A phenylalanine stood out from one helix of the target, a tetratricopeptide repeat family protein from Geomicrobium sp. JCM 19055. With nearby alanines, leucines and a methionine, it formed a hydrophobic patch edged by charged residues, and against this patch lay an 82-residue minibinder.

Target sequence: MDEQHASAYYGAGNVCYHVDKFQEAIVFYKQAITSGLNDDQSVHFMIGLSYYQEDQHAFALASMMRAVELNREDAEAHFYCGLTYAKLDMIADAIKHFERAVSLNSEHADAFYNLGVAQMYLEQHDQAKESFQSALRIQKDHMLASHGLKQVMGTTE

Starting binder sequence: MKGIREDFFRKIRLIRNAKNLESVEKYFEEAKELYEKYKKKIEKLPEDRDELLEVARILINAAESAYEKRKKKLEEELKKNN

Here is the predicted structure of the unmutated complex.
């Protein structure tokens, strides 16, 4: 049964991913796609994560954008799109995706932190301050957001 | 197939470090030629065409982003010297 084969390939991919065999995971995930999971958002997202872990950011973005296309309300897919755009030095696009991620999940401290970093990179200091403060309201001991807030307040003095 | 990522990142580095407007325009034109070259290569592949075409599109968009950023900086430097 193709459905049973697709589920088994996806499972094999997940095993490989959890032992940090990301290239092998991608091979299994692509077999899952050809066996019937081409419209499965989770398979495309896991391919994107696997490429991201290998620092192949253009490939990661292609897969993550497919995952977003299949479920436009997946906050985590938008968050990883944002991270990947930032790695490609496409900061305006990163901000759009981080903003979507926090709109979909208002408790995503890391998305607020990374939004603040991207905003600070574009010299949007007031917005970056608000983003870092939001990360700290969600997670009081967010060390990177605390450092980011101190940094942006220092540049506005 | 070797090296779509590496070829594009070489062009992106040239764009980022271009010393003047003439060079940044030249390097971006070379990136566009590279994009067309890879599109032709990818169309001949037996599999993975859609994925690789999307990757090529992402890479030329990254080069364009670098080009716009570097061009703006060089134009601002010219204004300071006038």
């Amino acid at each position: 049964m193709d459905e049973q084969h697709a589920s088994a390939y996806y499972g094999a991919g997940n095993v490989c991913y959890h032992v940090d065999k990301f290239q092998e995971a991608i091979v299994f995930y692509k077999q899952a796609i050809t066996s019937g999971l081409n419209d499965d958002q989770s398979v495309h997202f896991m391919i994107g994560l696997s490429y991201y872990q290998e620092d192949q950011h253009a490939f990661a973005l292609a897969s993550m954008m497919r995952a977003v296309e299949l479920n436009r309300e997946d906050a985590e897919a938008h968050f990883y799109c944002g991270l990947t755009y930032a790695k490609l030095d496409m900061i305006a696009d990163a901000i759009k995706h981080f903003e979507r991620a926090v709109s979909l999940n208002s408790e995503h401290a890391d998305a607020f932190y990374n939004l603040g970093v991207a905003q600070m990179y574009l010299e949007q200091h007031d917005q970056a301050k608000e983003s870092f403060q939001s990360a700290l309201r969600i997670q009081k001991d967010h060390m990177l957001a605390s450092h980011g807030l101190k940094q942006v307040m220092g540049t506005t003095e | 197939m070797k090296g779509i990522r590496e070829d594009f990142f070489r062009k992106i580095r040239l764009i980022r470090n271009a010393k003047n407007l003439e060079s940044v325009e030249k390097y971006f034109e070379e990136a566009k030629e590279l994009y067309e070259k890879y599109k032709k290569k990818i169309e001949k592949l037996p599999e993975d065409r859609d994925e690789l075409l999307e990757v090529a599109r992402i890479l030329i968009n990254a080069a364009e982003s670098a080009y716009e950023k570097r061009k703006k900086k060089l134009e601002e430097e010219l204004k300071k010297n006038n």

All structures and binding effects described here were predicted by computation, and none was measured at the bench.

That phenylalanine, target F59, met E51, L52 and V55 of the binder's third helix, which ran on across the patch toward target M90. The binder's first helix added F9 against target L88 and R16 against target D89. Each variant was made from, and compared with, the parent sequence, meaning the best design up to that point.

## Variant 1: L52N

Binder L52, in helix 3, rested against target F59. With asparagine in its place the design ranked lower, and leucine stayed. N52 only grazed the ring, and binder K69 lost its salt bridge to target D89, although binder R5 and R16 gained contacts. A polar amide was probably a poorer partner than leucine for an aromatic surface.

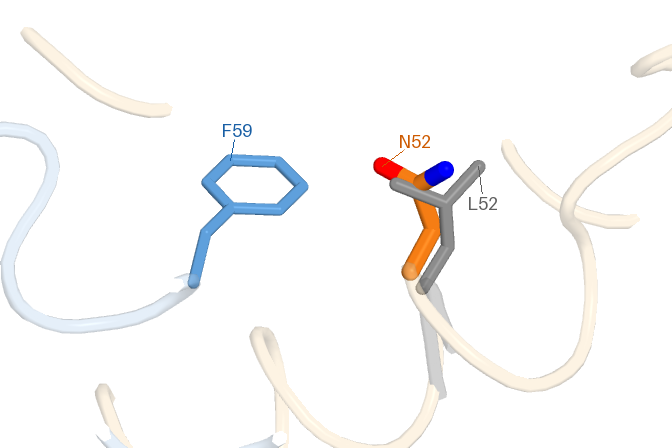
L52N beside target F59, with the old side chain in gray, the new one in orange and target residues in blue. In every panel, a dashed line is a polar contact in that particular model; a bond that most other predictions lack is treated as absent in the text.

## Variant 2: D48E

D48, in a binder loop, formed a salt bridge with target K30. Lengthening it to glutamate left predicted affinity about the same, and the mutation was not adopted. E48 made the same bridge, while binder E51 slipped off target F59. The loop seemed able to accommodate either acid.

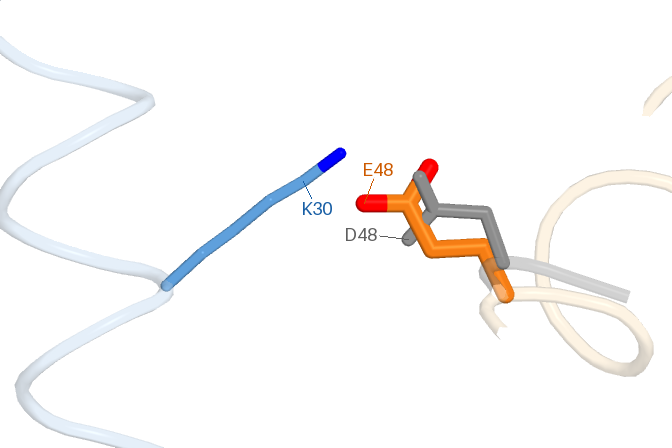
D48E shown with target K30.

## Variant 3: E51W

Tryptophan replaced E51 of binder helix 3, which had a salt bridge to target K30, a hydrogen bond to target Y51 and contact with target F59. The predicted effect was strongly negative. W51 lay against target Y51, F59 and A62 and hydrogen-bonded to target S63, while binder I4 gained contact with F59 and binder L52 lost it. The added packing apparently could not repay the loss of the carboxylate's polar interactions.

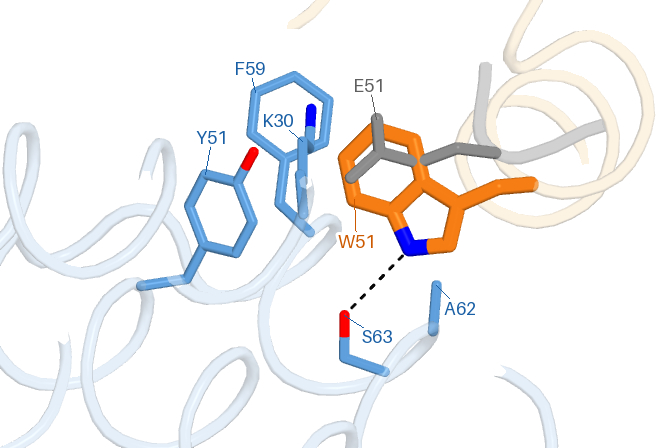
E51W among target K30, Y51, F59, A62 and S63.

## Variant 4: I58Y

Binder I58 sat midway along helix 3, nestled against target A58, L61 and A62. The tyrosine variant ranked far lower. It could not be placed on the target with confidence, so its contacts were unknown. One plausible reading was that a long ring with a polar tip did not fit where the helices came close together.

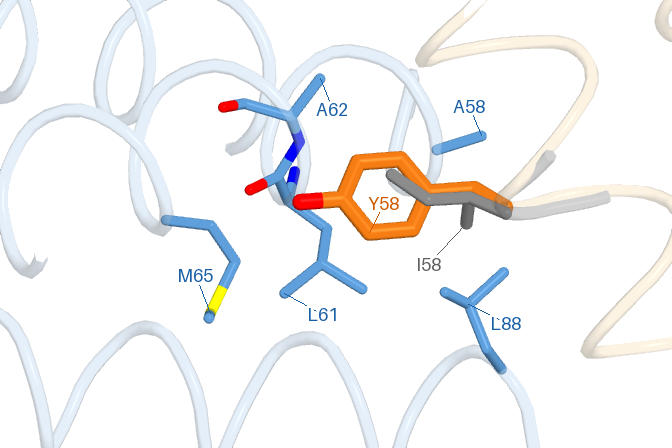
I58Y laid onto the parent sequence's pose, with target A58, L61, A62, M65 and L88.

## Variant 5: A62W

The binder's own A62, a helix 3 residue touching target M90, became tryptophan. Predicted affinity was much lower. W62 reached target L88 as well as M90 and hydrogen-bonded to the L88 backbone, but binder E51 lost hold of target Y51 and F59. Bulk here may have shifted the helix enough to disturb contacts three turns away.

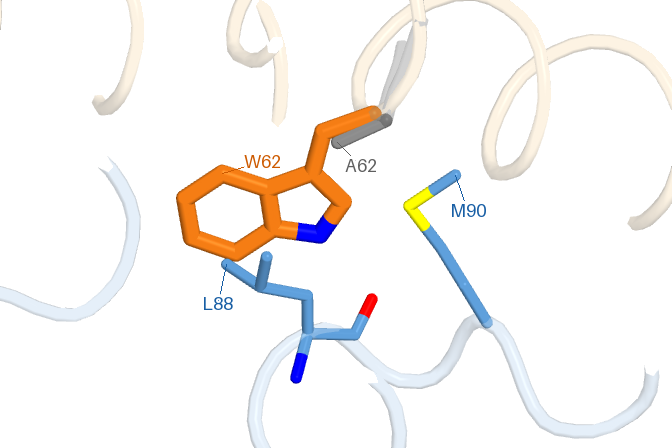
A62W next to target L88 and M90.

## Variant 6: E51I

This mutation put isoleucine in place of binder E51, the partner of target K30, Y51 and F59. It ranked lower than the parent sequence. I51 gave up those partners and leaned on target A62 alone. As with tryptophan, hydrophobic contact seemed a poor trade for a group able to pair with a lysine and accept a tyrosine's hydrogen bond.

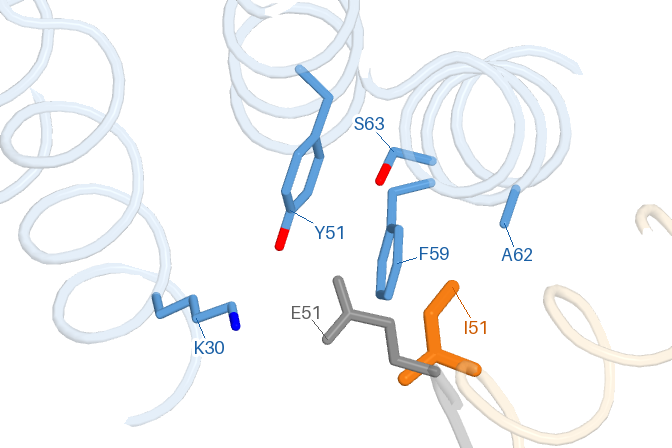
E51I with target K30, Y51, F59, A62 and S63.

## Variant 7: D48F

Phenylalanine took the place of binder D48, the loop residue paired with target K30. The predicted effect was large and negative, so the starting design remained the parent sequence. F48 lay along K30 but offered no opposite charge. Given that glutamate had been tolerated, this spot probably suited an acidic, well-solvated side chain better than a greasy ring.

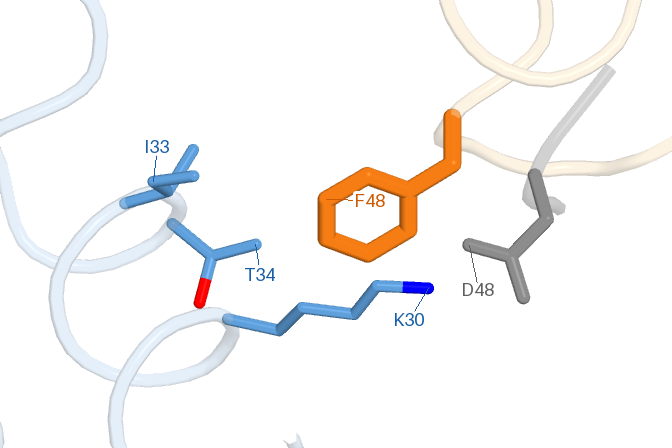
D48F near target K30, I33 and T34.

## Variant 8: S65V

S65, in binder helix 3, only brushed target D89 and M90 before it was changed to valine. The variant ranked higher and became the parent sequence. V65 settled against M90, with no other contacts gained or lost. Its methyl groups likely extended the helix's hydrophobic face over a methionine that serine had left poorly covered.

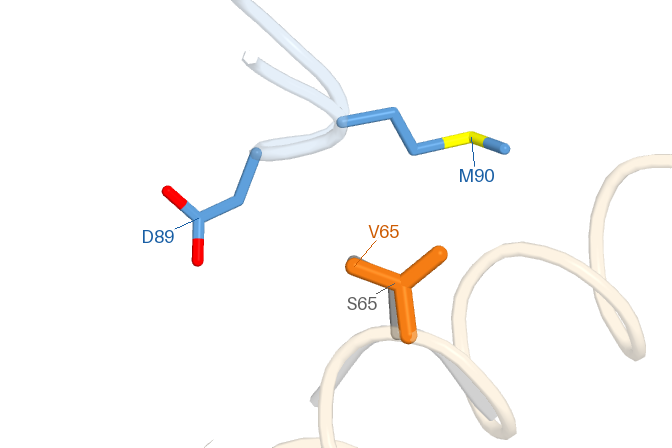
S65V beside target D89 and M90.

## Variant 9: D48E

Binder D48, still bridged to target K30, was again changed to glutamate, now alongside V65. The ranking hardly moved, and aspartate was retained. This time E48 made only glancing contact with K30, while binder R5 reached target Q56. The acidic character of the position may have mattered more than a steady salt bridge.

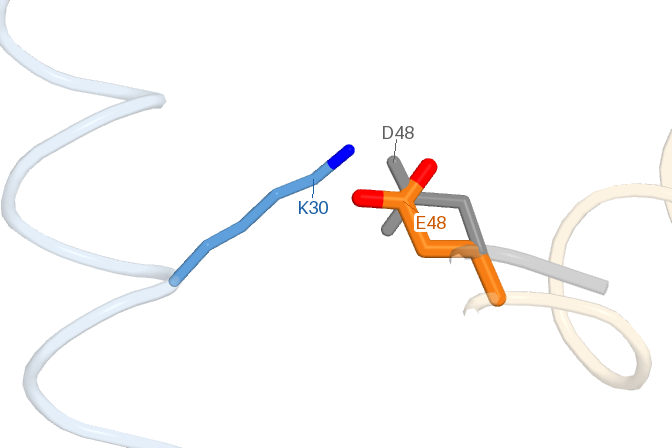
D48E and target K30.

## Variant 10: V55I

In helix 3, binder V55 fitted against target A58 and F59. Isoleucine added just one carbon, and predicted affinity came out far lower. I55 kept F59 but lost A58, and binder D48, E51 and L52 lost their links to target K30, Y51 and F59, respectively. Such widespread losses suggested a space too tight for even a little extra bulk.

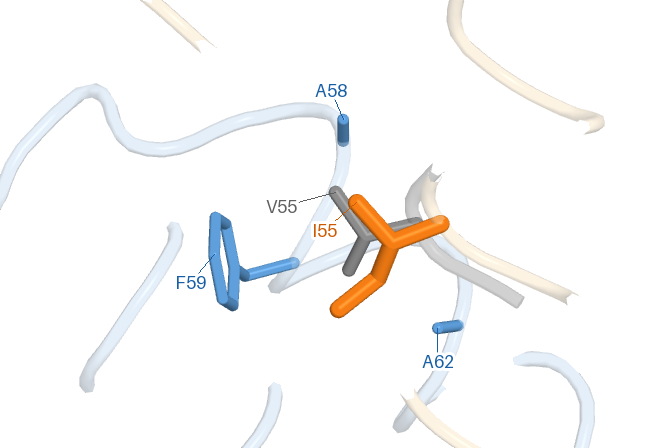
V55I with target A58, F59 and A62.

## Variant 11: K69T

Farther along helix 3, binder K69 hydrogen-bonded to target Y121 in this parent sequence. Substituting threonine had a negative predicted effect, and lysine was kept. T69 made no lasting contact with the target. It was probably too short to reach the tyrosine, and threonine also tends to suit helices less well than lysine.

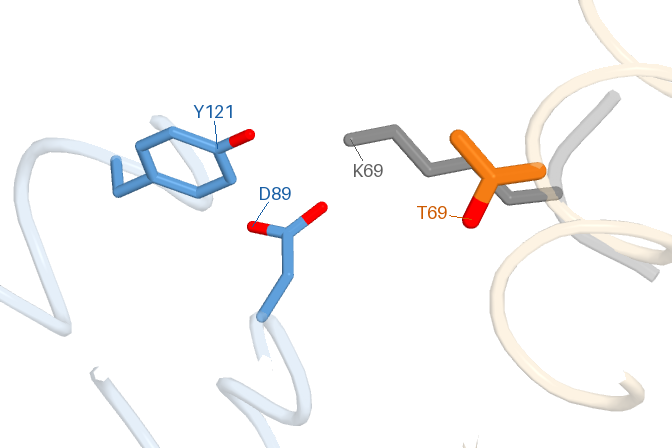
K69T shown with target D89 and Y121.

## Variant 12: R5E

R5, in binder helix 1, had no stable partner on the target, and glutamate reversed its charge. Predicted affinity was higher, making R5E/S65V the parent sequence. E5 tucked against target Q56, A58 and F59 and hydrogen-bonded to the backbone of target H57 and A58. Backbone NH groups at the start of a helix lack their usual partners, so the carboxylate likely capped this target helix. That apparently outweighed the loss of the salt bridges from binder R16 to target D89 and binder D48 to target K30.

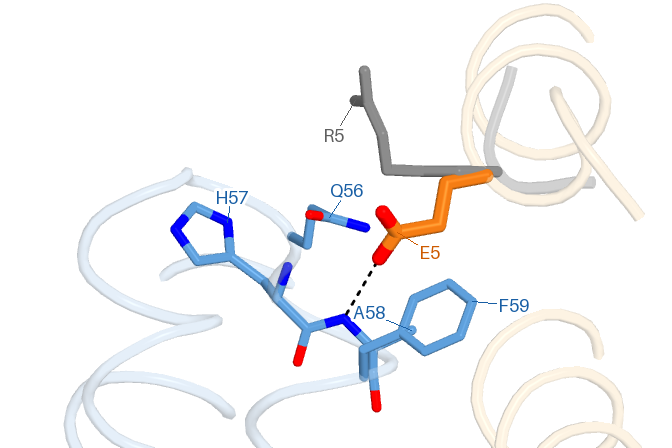
R5E at target Q56, H57, A58 and F59.

## Variant 13: A62R

Arginine was tried at binder A62, whose methyl group touched target M90. The design ranked lower. R62 contacted target L88 and M90, hydrogen-bonded to the L88 backbone and paired with target D89. Binder D48 regained its bridge to target K30, but binder K69 lost the one it had with D89 in this parent sequence. Arginine may have merely displaced the lysine while, like tryptophan, crowding a position suited to a small residue.

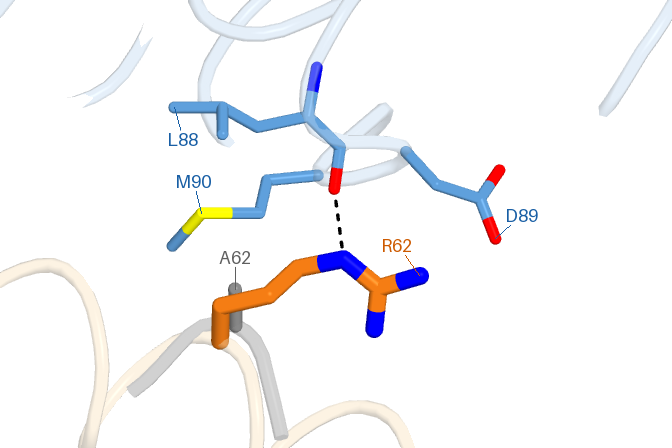
A62R among target L88, D89 and M90.

## Variant 14: E5M

Binder E5, which lay against target Q56, A58 and F59 and bonded to the target backbone, became methionine. The predicted effect was negative. M5 touched the same three residues but made no hydrogen bonds to the backbone. Because the packing survived, the comparison pointed to those bonds as an important part of glutamate's advantage.

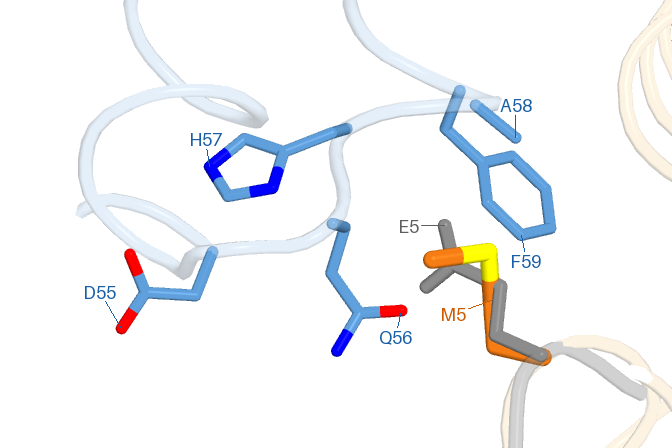
E5M with target D55, Q56, H57, A58 and F59.

## Variant 15: E5L

Leucine next replaced binder E5 at its seat against target residues 56 to 59. This variant ranked far lower, and glutamate stayed. L5 found no steady contact and binder I4 came away from target F59, though binder R16 recovered its bridge to target D89. Leucine could not cap the helix, and its branched shape perhaps also prevented the packing that flexible methionine had managed.

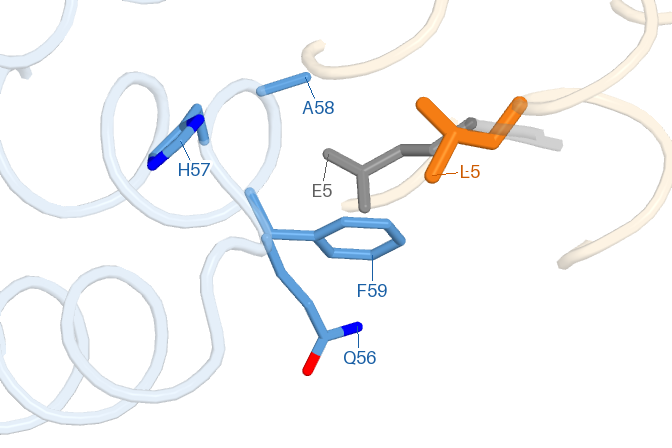
E5L near target Q56, H57, A58 and F59.

## Variant 16: K69F

Binder K69 now formed a salt bridge with target D89 and both hydrogen-bonded to and rested on target Y121. With phenylalanine there, the predicted effect was roughly neutral, and the parent sequence was unchanged. F69 scarcely reached Y121, so the contacts did not explain the tolerance. Set beside threonine, the result hinted that side-chain size or helix compatibility counted for more than charge.

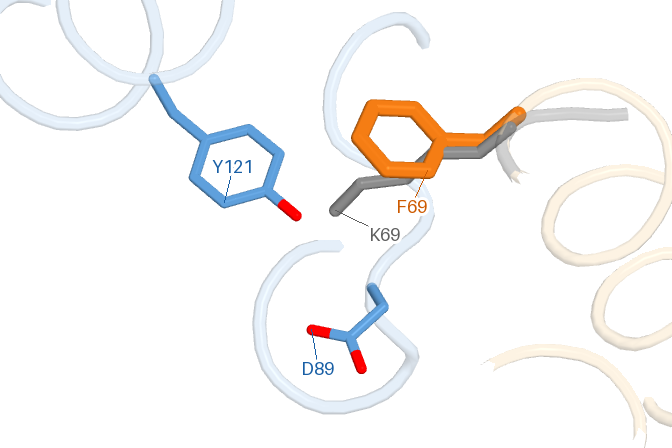
K69F beside target D89 and Y121.

## Variant 17: I58L

Binder I58, in contact with target A58, L61 and A62, was swapped for its isomer leucine. Predicted affinity was far lower. L58 held on to target L61 and A62 but lost A58, while binder R16 regained its bridge to target D89. With size and hydrophobicity nearly constant, shape was the likely cause, since isoleucine branches closer to the backbone.

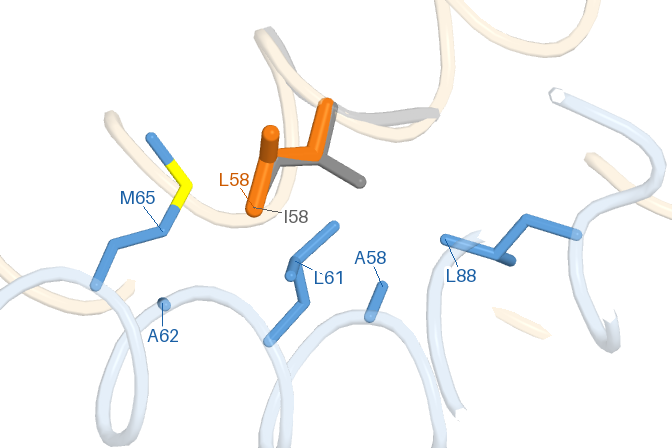
I58L with target A58, L61, A62, M65 and L88.

## Variant 18: E51G

Glycine removed the side chain of binder E51, which had engaged target K30, Y51 and F59. The design ranked much lower. G51 had no persistent contact with the target, and the return of the bridge from binder R16 to target D89 did not compensate. The missing carboxylate probably accounted for much of the drop, and glycine may also have loosened helix 3.

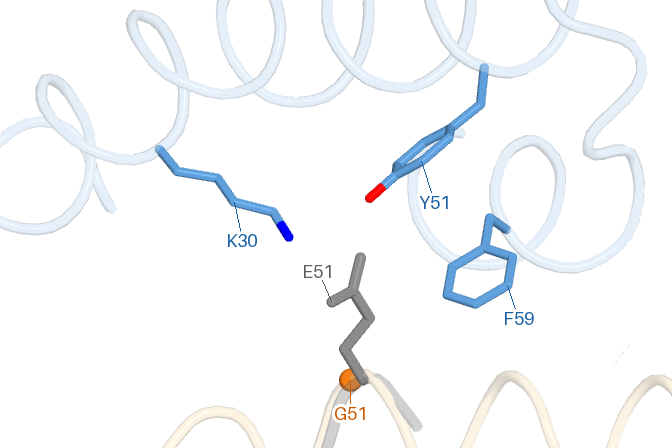
E51G shown with target K30, Y51 and F59.

## The final design and what the target favored

The best design overall was R5E/S65V, which ranked far higher than the start and had a confidently predicted interface.

Final binder sequence: MKGIEEDFFRKIRLIRNAKNLESVEKYFEEAKELYEKYKKKIEKLPEDRDELLEVARILINAAEVAYEKRKKKLEEELKKNN

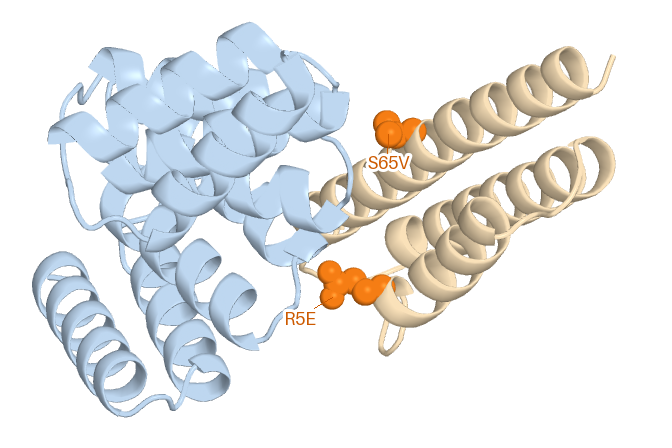
The whole final complex, with the target in pale blue, the binder in pale orange and the side chains changed by R5E/S65V as orange spheres.

The predictions favored a closely fitted hydrophobic face on binder helix 3. Leucine at 52 and valine at 55 met target F59, isoleucine at 58 covered target A58, L61 and A62, and alanine at 62 and valine at 65 met target M90. Binder I4, F9, E54 and L59 added packing but were never mutated, so their preferences remained untested.

Beside that face, the predictions favored two binder glutamates: E5 at the backbone of target H57 and A58, and E51 at target K30 and Y51. The edges allowed some freedom, as binder position 48 accepted either acid but not phenylalanine, and position 69 accepted lysine or phenylalanine but fared worse with threonine.

By these predictions, the binder changes to avoid were removing the carboxylate at 5 or 51, putting a small polar residue at 52, enlarging 55, 58 or 62, and altering the branching at 58. Extra contacts alone did not ensure higher predicted affinity, which seemed to depend on side chains that matched the local shape and chemistry while leaving the central packing intact.